# Substitution by substitution: an antibody Fv against BolA

The starting design was an antibody Fv modeled against the cell division protein BolA from Gammaproteobacteria. All structures and binding effects described here are computed predictions, and they may be mistaken.

Target sequence: MNKPEIAPIDHADITQRIVEQLPGAEVDVEGEDCNATVTVISDRFEGLASVKRQQMVLAGFADVLASGRLHALSVKPYTLAEWNERHTNLVQISL

Starting design: VH: EVQLVQSGAEVKKPGSSVKVSCKASGGSSIDLSVSWVRQAPGQGLEWMGGYDDNFDTTNYAQKFQGRVTITADESTSTAYMELSSLRSEDTAVYYCARQKDVVFSSDLTLKWLIDYWGQGTLVTVSS VL: DIQMTQSPSSLSASVGDRVTITCRASQSIGAALNWYQQKPGKAPKLLIYDASYLQSGVPSRFSGSGSGTDFTLTISSLQPEDFATYYCQQDYSLPLTFGQGTKLEIK

Here is the predicted structure of the unmutated complex.
Amino acid sequence: MNKPEIAPIDHADITQRIVEQLPGAEVDVEGEDCNATVTVISDRFEGLASVKRQQMVLAGFADVLASGRLHALSVKPYTLAEWNERHTNLVQISL
Amino acid sequence: EVQLVQSGAEVKKPGSSVKVSCKASGGSSIDLSVSWVRQAPGQGLEWMGGYDDNFDTTNYAQKFQGRVTITADESTSTAYMELSSLRSEDTAVYYCARQKDVVFSSDLTLKWLIDYWGQGTLVTVSS
Amino acid sequence: DIQMTQSPSSLSASVGDRVTITCRASQSIGAALNWYQQKPGKAPKLLIYDASYLQSGVPSRFSGSGSGTDFTLTISSLQPEDFATYYCQQDYSLPLTFGQGTKLEIK
């Protein structure tokens, strides 16, 4: 008998977890299955190094990473000012 | 669909410099994070360094420290690698590749995953 | 720097064979090990990441295993398009380092 597969975390749950960590954040979730890339816009990142910003977002995901409901998470953390500056200068950047 | 398109092949003299470009196109992304990897003829792959657009940081392999400069121009969606003081042993194909900041369930530390590669740029250094 | 040593350096096999390539790290790297395929004149292509996870679009005959210092790439039933050079690569720490490669040739 095959064991049931672990259900991937859904995008709504990802968004909710981030907003609980960072009230007022704007969140975009991309990805399929157990892999996600999140863009997080929050002025709570102001003055913080990128490592600290990553840690703030990751804090809400320890359990789902441990269980395998989320296998890989990429975080793109911006302040609103940083986000606006990048979109003013960016037309097509795809990596 | 993500595409990385590099500048064309170059022939250089010893002692000169080369600057290879890597233009990102397709898909949807505001992240211009790339690694640079070279491959001498008939040899393996050697990481030279990378730019992390999320951290606005650059890291170089110690072997290339002082000779390599990695930059990015967001207005043109283009990354660059410049290698100076060229020698014949610098003859190689130079690749740019997309670099992702990823945390995996296996150990929860930040990794630089290299997942998509440009077509490569042959740089030949000869007299 | 973390040294990555692949075995064998080259290998001849027939279509339909099961092929195993190994990679050893000079220190423990947990599961921070990726596998790439490179065909002549082409850029490398990511096959396996985090030791055992298949990149999107890669056929299921490819699999990876291992943790710590010893890792294995397996092709369960070799196909004509699988003749290439295979590289392991660690992303545990900078500088990123590759194995020397394993050339897989048709018998």

Heavy-chain residues carry the prefix H:, light-chain residues L:, and target residues none. Numbering is sequential along each chain.

CDR-H3 lay along a target strand, pairing the backbone of H:Val103 with Leu73 and reaching the helical residues Leu58 and Leu65. CDR-H1 rested against Lys76, Tyr78 and the helix bearing Trp83, while H:Asp53 and H:Glu74 formed salt bridges with Arg86. The light chain met Asn35 and His71.

Each variant was built on the best design so far, called the reference, and compared with it.

## H:Asp53Ser/H:Val102Leu

H:Asp53 paired with Arg86, and H:Val102 lay against Ala72. Relative to the reference, the variant seemed to disfavor complex formation, and it could not be placed reliably. Serine cannot form a salt bridge and leucine may crowd the strand, so either could have been responsible.

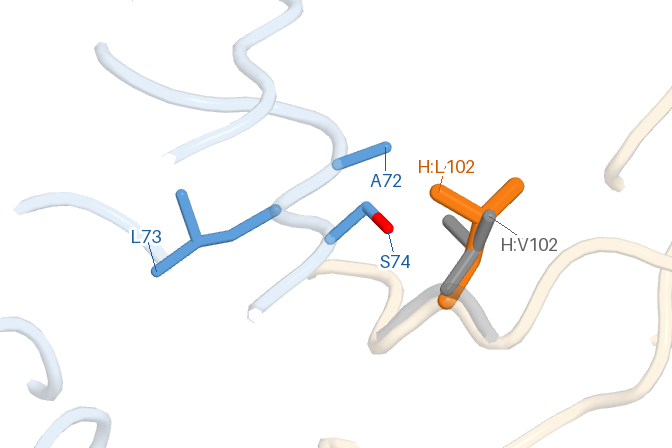
H:Val102Leu near Ala72, Leu73 and Ser74, with the old side chain gray, the new one orange and target residues blue. These views use one predicted model apiece and draw its polar contacts as dashes; the text follows the consensus of the predictions, so the two can differ.

## H:Ser29Asp

H:Ser29 only grazed Lys76. When the substitution was modeled, the complex was about as stable as before. Aspartate formed a salt bridge with Lys76, and the pose shifted. An exposed ion pair may barely repay the cost of displacing water from its charges.

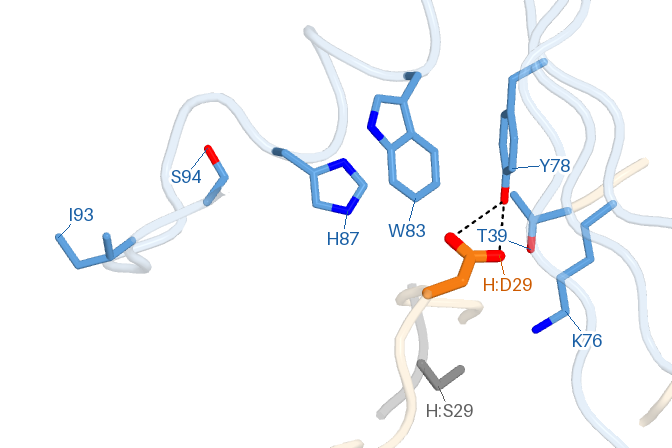
H:Ser29Asp with Lys76, Tyr78, Trp83 and His87.

## H:Ile30Ala/H:Ser105Asn/L:Tyr53Asn

H:Ile30 touched Tyr78, Trp83, His87 and Leu90. H:Ser105 met Leu65 and hydrogen-bonded to His71, which L:Tyr53 also touched. The prediction suggested little change in affinity. H:Ala30 and L:Asn53 made no lasting contacts, while H:Asn105 still touched Leu65 and paired backbones with His71. The pose shifted, perhaps compensating for the losses.

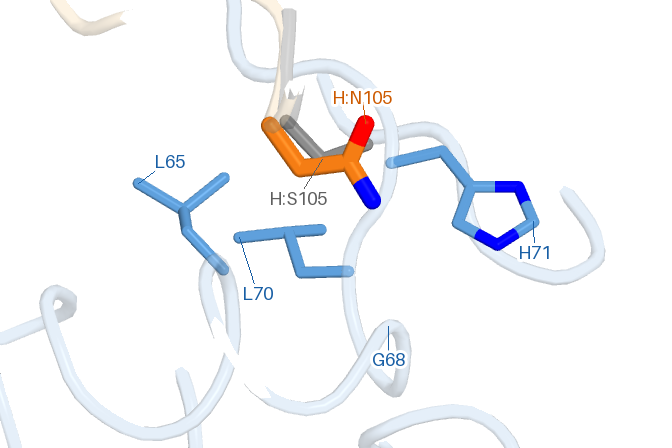
H:Ser105Asn with Leu65, Leu70 and His71.

## H:Gly26Leu/H:Phe55Ser

H:Gly26 had no regular target partner, whereas H:Phe55 covered Ser50, Val51 and Gln54. The pair left an equally good predicted binder. The pose moved, H:Leu26 found no partner, and H:Ser55 just brushed Ser50. The phenyl ring apparently contributed little on this partly polar helix.

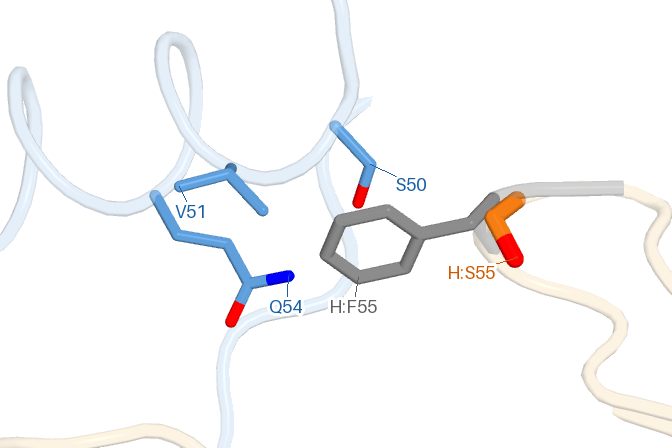
H:Phe55Ser beside Ser50, Val51 and Gln54.

## H:Phe104Asn

H:Phe104 rested on His71 and Ala72. For this variant, predicted affinity declined, and no dependable binding arrangement emerged. A small polar amide probably could not replace the broad surface that a ring offers these two residues.

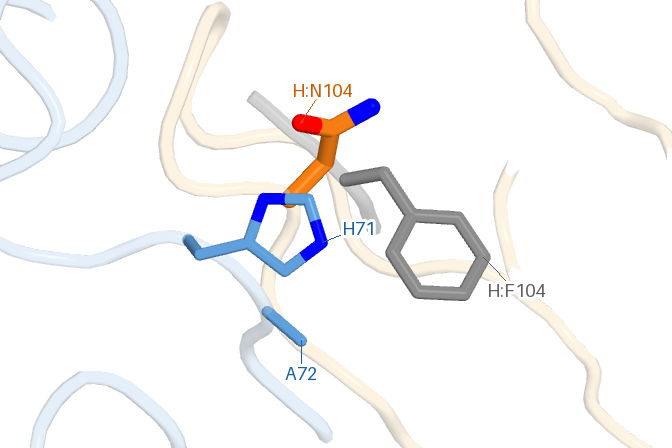
H:Phe104Asn laid onto the earlier design's pose, beside His71 and Ala72.

## L:Tyr53Arg

L:Tyr53 leaned against His71. In the model, arginine seemed to disfavor complex formation, and the Fv's placement became uncertain. Since asparagine had been tolerated here in a combination, arginine's length or charge was a likelier problem than loss of the ring alone.

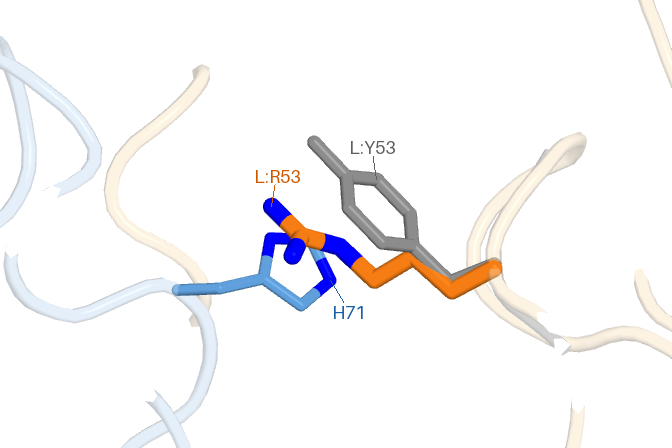
L:Tyr53Arg laid onto the earlier design's pose, next to His71.

## H:Arg98Leu/H:Asp101Asn/H:Val103Met

H:Arg98 made no lasting target contact, H:Asp101 had a backbone hydrogen bond with Ser74, and H:Val103 touched Leu58 while pairing with Leu73. The modeled complex was destabilized and had no trustworthy pose. Arginine at the base of CDR-H3 often supports the loop, but the three effects could not be separated.

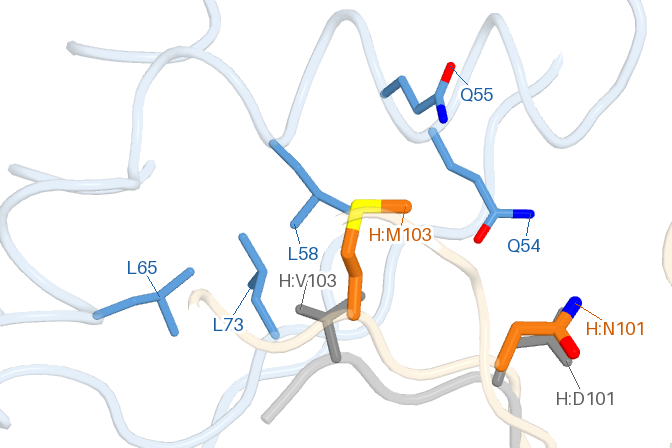
H:Val103Met and H:Asp101Asn near Gln54, Leu58 and Leu73.

## H:Phe55Asn/H:Phe104Tyr

H:Phe55 lay over Ser50, Val51 and Gln54, and H:Phe104 over His71 and Ala72. The prediction flagged a possible affinity gain, and this variant became the reference. H:Asn55 only skimmed Ser50 and Val51, while H:Tyr104 kept both of its predecessor's partners. Added polarity may have suited these sites, though the contacts did not explain the gain.

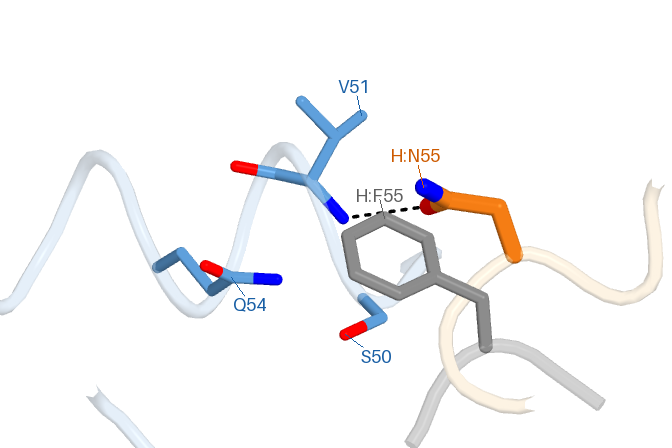
H:Phe55Asn beside Ser50, Val51 and Gln54.

## H:Ser29Gly/H:Ile30Leu/H:Tyr104Phe

In the new reference, H:Ser29 hydrogen-bonded to Gln92, H:Ile30 met Trp83 and Arg86, and H:Tyr104 touched His71 and Ala72. The substitutions left a weaker predicted binder. H:Leu30 added contacts with Tyr78 and Leu90, but H:Gly29 lost the hydrogen bond and H:Phe104 lost His71. Those losses, or glycine's flexibility, may have outweighed the additions.

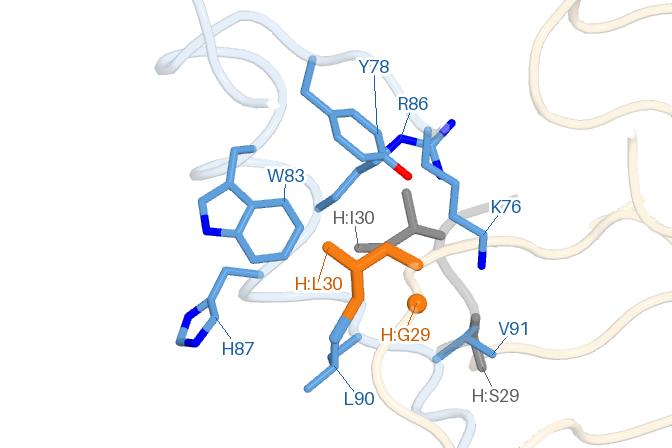
H:Ile30Leu and H:Ser29Gly near Tyr78, Trp83, Arg86 and Leu90.

## H:Gly26Arg/H:Ser105Ile

H:Gly26 was not engaged with the target, while H:Ser105 touched Leu65 and hydrogen-bonded to His71. Predicted affinity declined sharply, and the model could not settle on a pose. Branched, nonpolar isoleucine may fit poorly where serine and asparagine had both sat, although the arginine could share the blame.

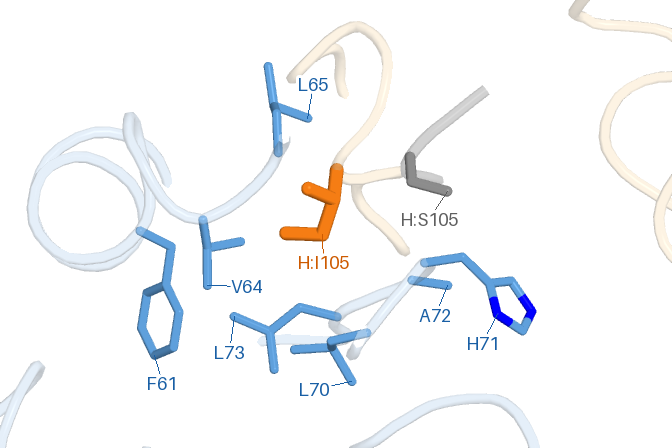
H:Ser105Ile among Leu65, Leu70, His71 and Leu73.

## H:Asp101Asn/H:Val103Asp

H:Asp101 hydrogen-bonded to Gln54 and Ser74, and H:Val103 contacted Leu58 and Leu73. The variant seemed to disfavor the modeled complex. H:Asn101 lost the Gln54 bond, and H:Asp103 kept the backbone pairing but put a charge against Leu58, which was probably costly. Farther along the loop, H:Ser105 lost its backbone pairing with His71, though new contacts appeared elsewhere.

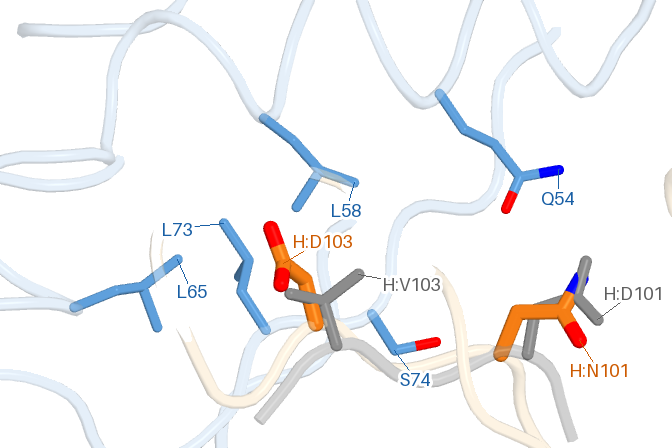
H:Val103Asp and H:Asp101Asn with Gln54, Leu58, Leu73 and Ser74.

## H:Gly26Arg/H:Val103Leu/L:Ser52Thr

H:Gly26 had no partner, H:Val103 sat against Leu58 and Leu73, and L:Ser52 brushed Asn2. When these substitutions were modeled, the complex was destabilized. H:Leu103 preserved valine's contacts, and neither of the other new residues engaged the target. L:Ser56 gained a hydrogen bond to Glu32, but H:Leu108 lost Leu65. The longer side chain at H:103 may have nudged its neighbor away.

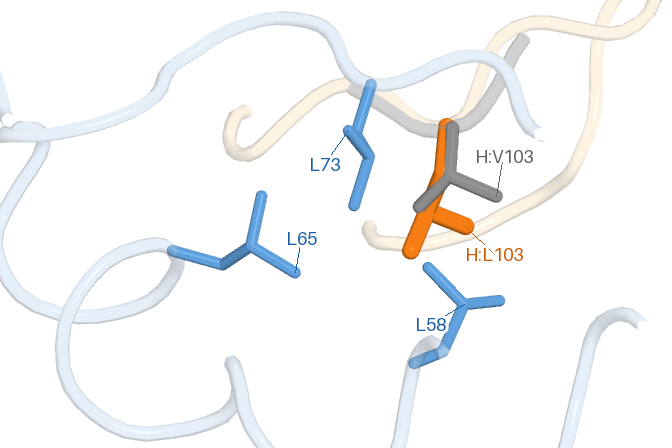
H:Val103Leu with Leu58, Leu65 and Leu73.

## H:Val102Tyr/H:Val103Gln/H:Tyr104Ser

These consecutive residues covered His71, Ala72, Leu73 and Leu58. The prediction flagged a possible large loss of affinity and offered no reliable pose. Removing two strand-favoring valines and the ring at H:104 together probably undermined both the loop's shape and its nonpolar face.

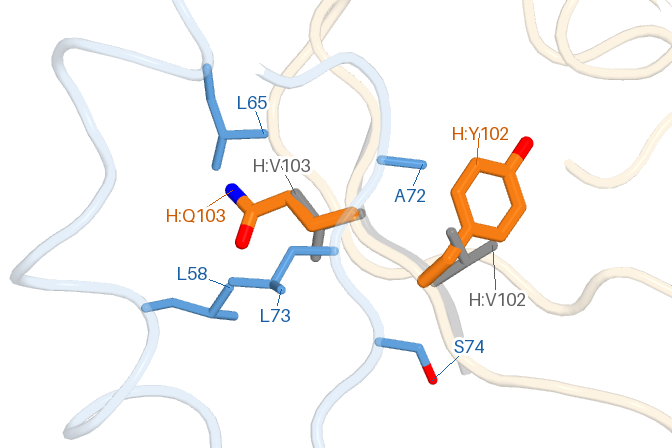
H:Val103Gln and H:Val102Tyr near Leu58, Ala72 and Leu73.

## H:Asn54Leu

H:Asn54, in CDR-H2, made only glancing contact with Ser50. The substitution left a stronger predicted binder, which became the reference. Leucine settled against Pro77 and Tyr78. Their rings offer nonpolar surface that asparagine had left unused, and burying it was the likely source of the gain.

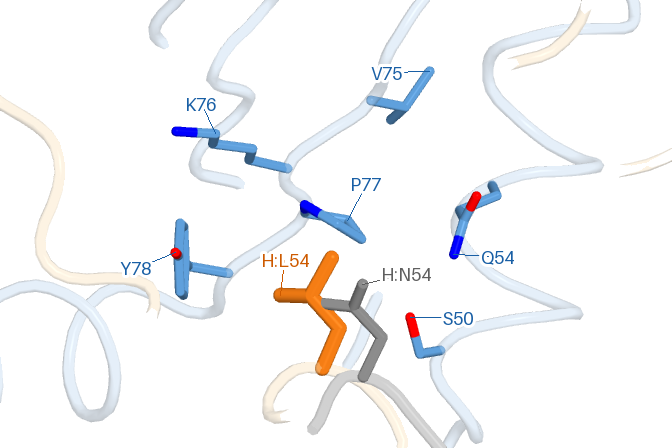
H:Asn54Leu with Ser50, Pro77 and Tyr78.

## L:Tyr49Trp/L:Tyr53Arg

L:Tyr49 hydrogen-bonded to Asn35, and L:Tyr53 touched His71. For this variant, predicted affinity fell steeply. Tryptophan lay against Asn35 and Ala72 without the hydrogen bond. Arginine bonded to His71, but H:Tyr104 lost touch with that histidine and L:Asp50 lost a hydrogen bond to it. The larger residues may have disrupted a shared network around His71.

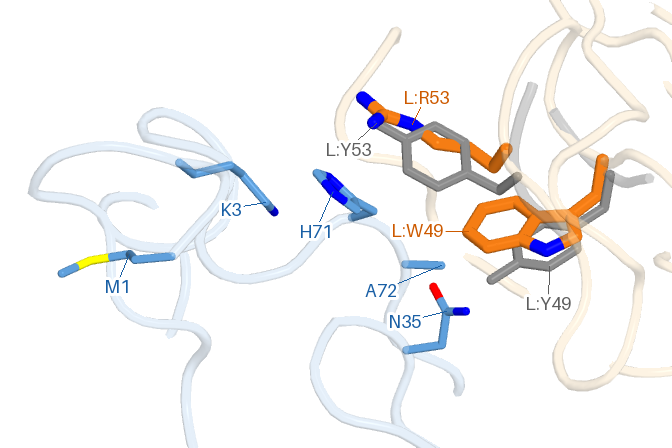
L:Tyr49Trp and L:Tyr53Arg around Asn35, His71 and Ala72.

## H:Lys111Gln

H:Lys111, in CDR-H3, had no persistent target contact. Relative to the reference, glutamine seemed to disfavor complex formation in the model. It made no contact either, but H:Lys100 lost touch with Ser74. The effect was presumably indirect, through loop shape or charge.

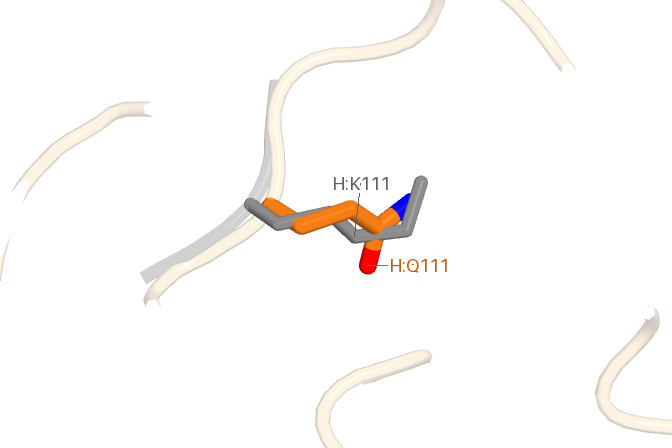
H:Lys111Gln, with no target residue close enough to be drawn.

## H:Tyr104Ser/H:Leu110Ser

H:Tyr104 covered His71 and Ala72, and H:Leu110 just reached Gln54. The modeled complex was destabilized. H:Ser104 only grazed its neighbors, H:Ser110 made no steady contact, and H:Val102 came away from Ala72. New contacts from H:Lys100 and L:Tyr49 apparently did not compensate. Together with H:Phe104Asn, this suggested that H:104 needed a ring.

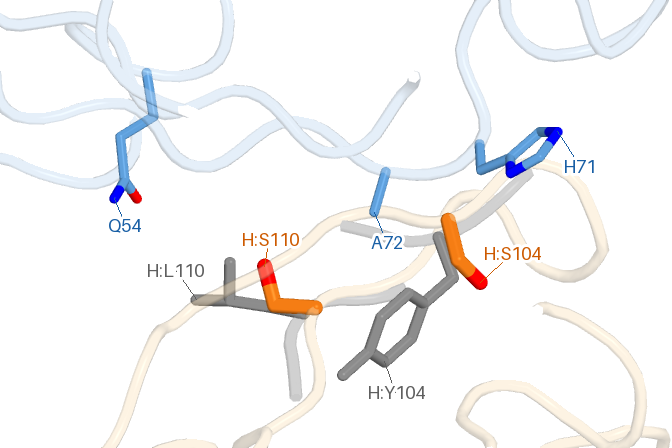
H:Tyr104Ser and H:Leu110Ser with Gln54, His71 and Ala72.

## H:Leu110Ile/L:Gly30Ser/L:Ala31Arg

H:Leu110 lightly touched Gln54, and neither CDR-L1 residue engaged the target. The prediction flagged a possible affinity gain, and the variant became the reference. H:Ile110 sat more firmly against Gln54, while L:Ser30 and L:Arg31 found no partners. H:Ser106 gained Ala62 and Ala66, and H:Ile30 gained Tyr78, but H:Tyr104 lost His71 and H:Ser105 lost Leu65 and its backbone pairing. The loop may have reseated toward the helix, though no substitution could be credited individually.

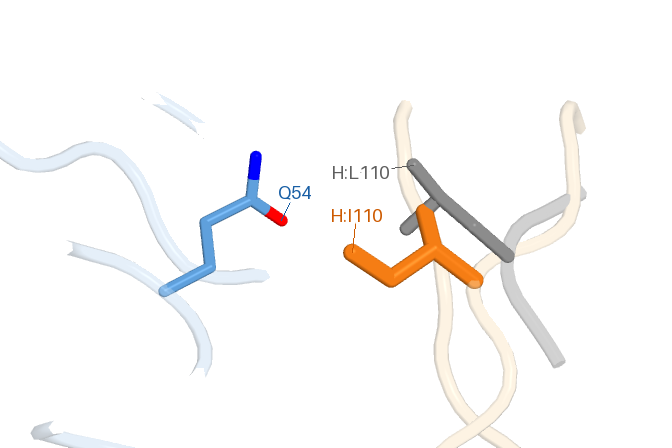
H:Leu110Ile beside Gln54.

## The resulting design

That last variant was the best overall, carrying H:Asn54Leu/H:Phe55Asn/H:Phe104Tyr/H:Leu110Ile/L:Gly30Ser/L:Ala31Arg. It was predicted to bind far better than the starting design, with moderate confidence in the interface.

Final design: VH: EVQLVQSGAEVKKPGSSVKVSCKASGGSSIDLSVSWVRQAPGQGLEWMGGYDDLNDTTNYAQKFQGRVTITADESTSTAYMELSSLRSEDTAVYYCARQKDVVYSSDLTIKWLIDYWGQGTLVTVSS VL: DIQMTQSPSSLSASVGDRVTITCRASQSISRALNWYQQKPGKAPKLLIYDASYLQSGVPSRFSGSGSGTDFTLTISSLQPEDFATYYCQQDYSLPLTFGQGTKLEIK

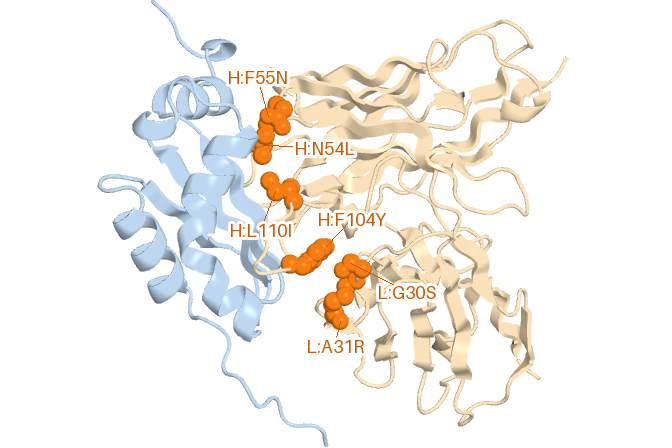
The whole final complex, with the target pale blue, the binder pale orange and side chains that differ from the start as orange spheres.

## What BolA wants from a binder

The predictions favored a CDR-H3 running along the Ala72–Ser74 strand, with H:Asp101 bonding to Gln54 and Ser74, compact valines at H:102 and H:103, and an aromatic ring at H:104, possibly best as tyrosine. Every variant replacing either valine did worse, though always alongside other substitutions. H:Ser106, H:Leu108 and H:Ile110 covered the neighboring helical surface from Gln54 to Ala66.

The clearest single gain came from nonpolar leucine at H:54, against Pro77 and Tyr78. Nearby, the favored design kept H:Ile30 against Tyr78 and Trp83, and the acidic H:Asp53 and H:Glu74 against Arg86. A small polar residue sufficed at H:55, and adding a salt bridge to Lys76 brought no evident benefit.

The predictions argued against small polar residues at H:104, arginine at L:53 and glutamine in place of H:Lys111. Less certainly, because they came in combinations, they also disfavored a charge beside Leu58, isoleucine at H:105, arginine at H:26 and tryptophan at L:49.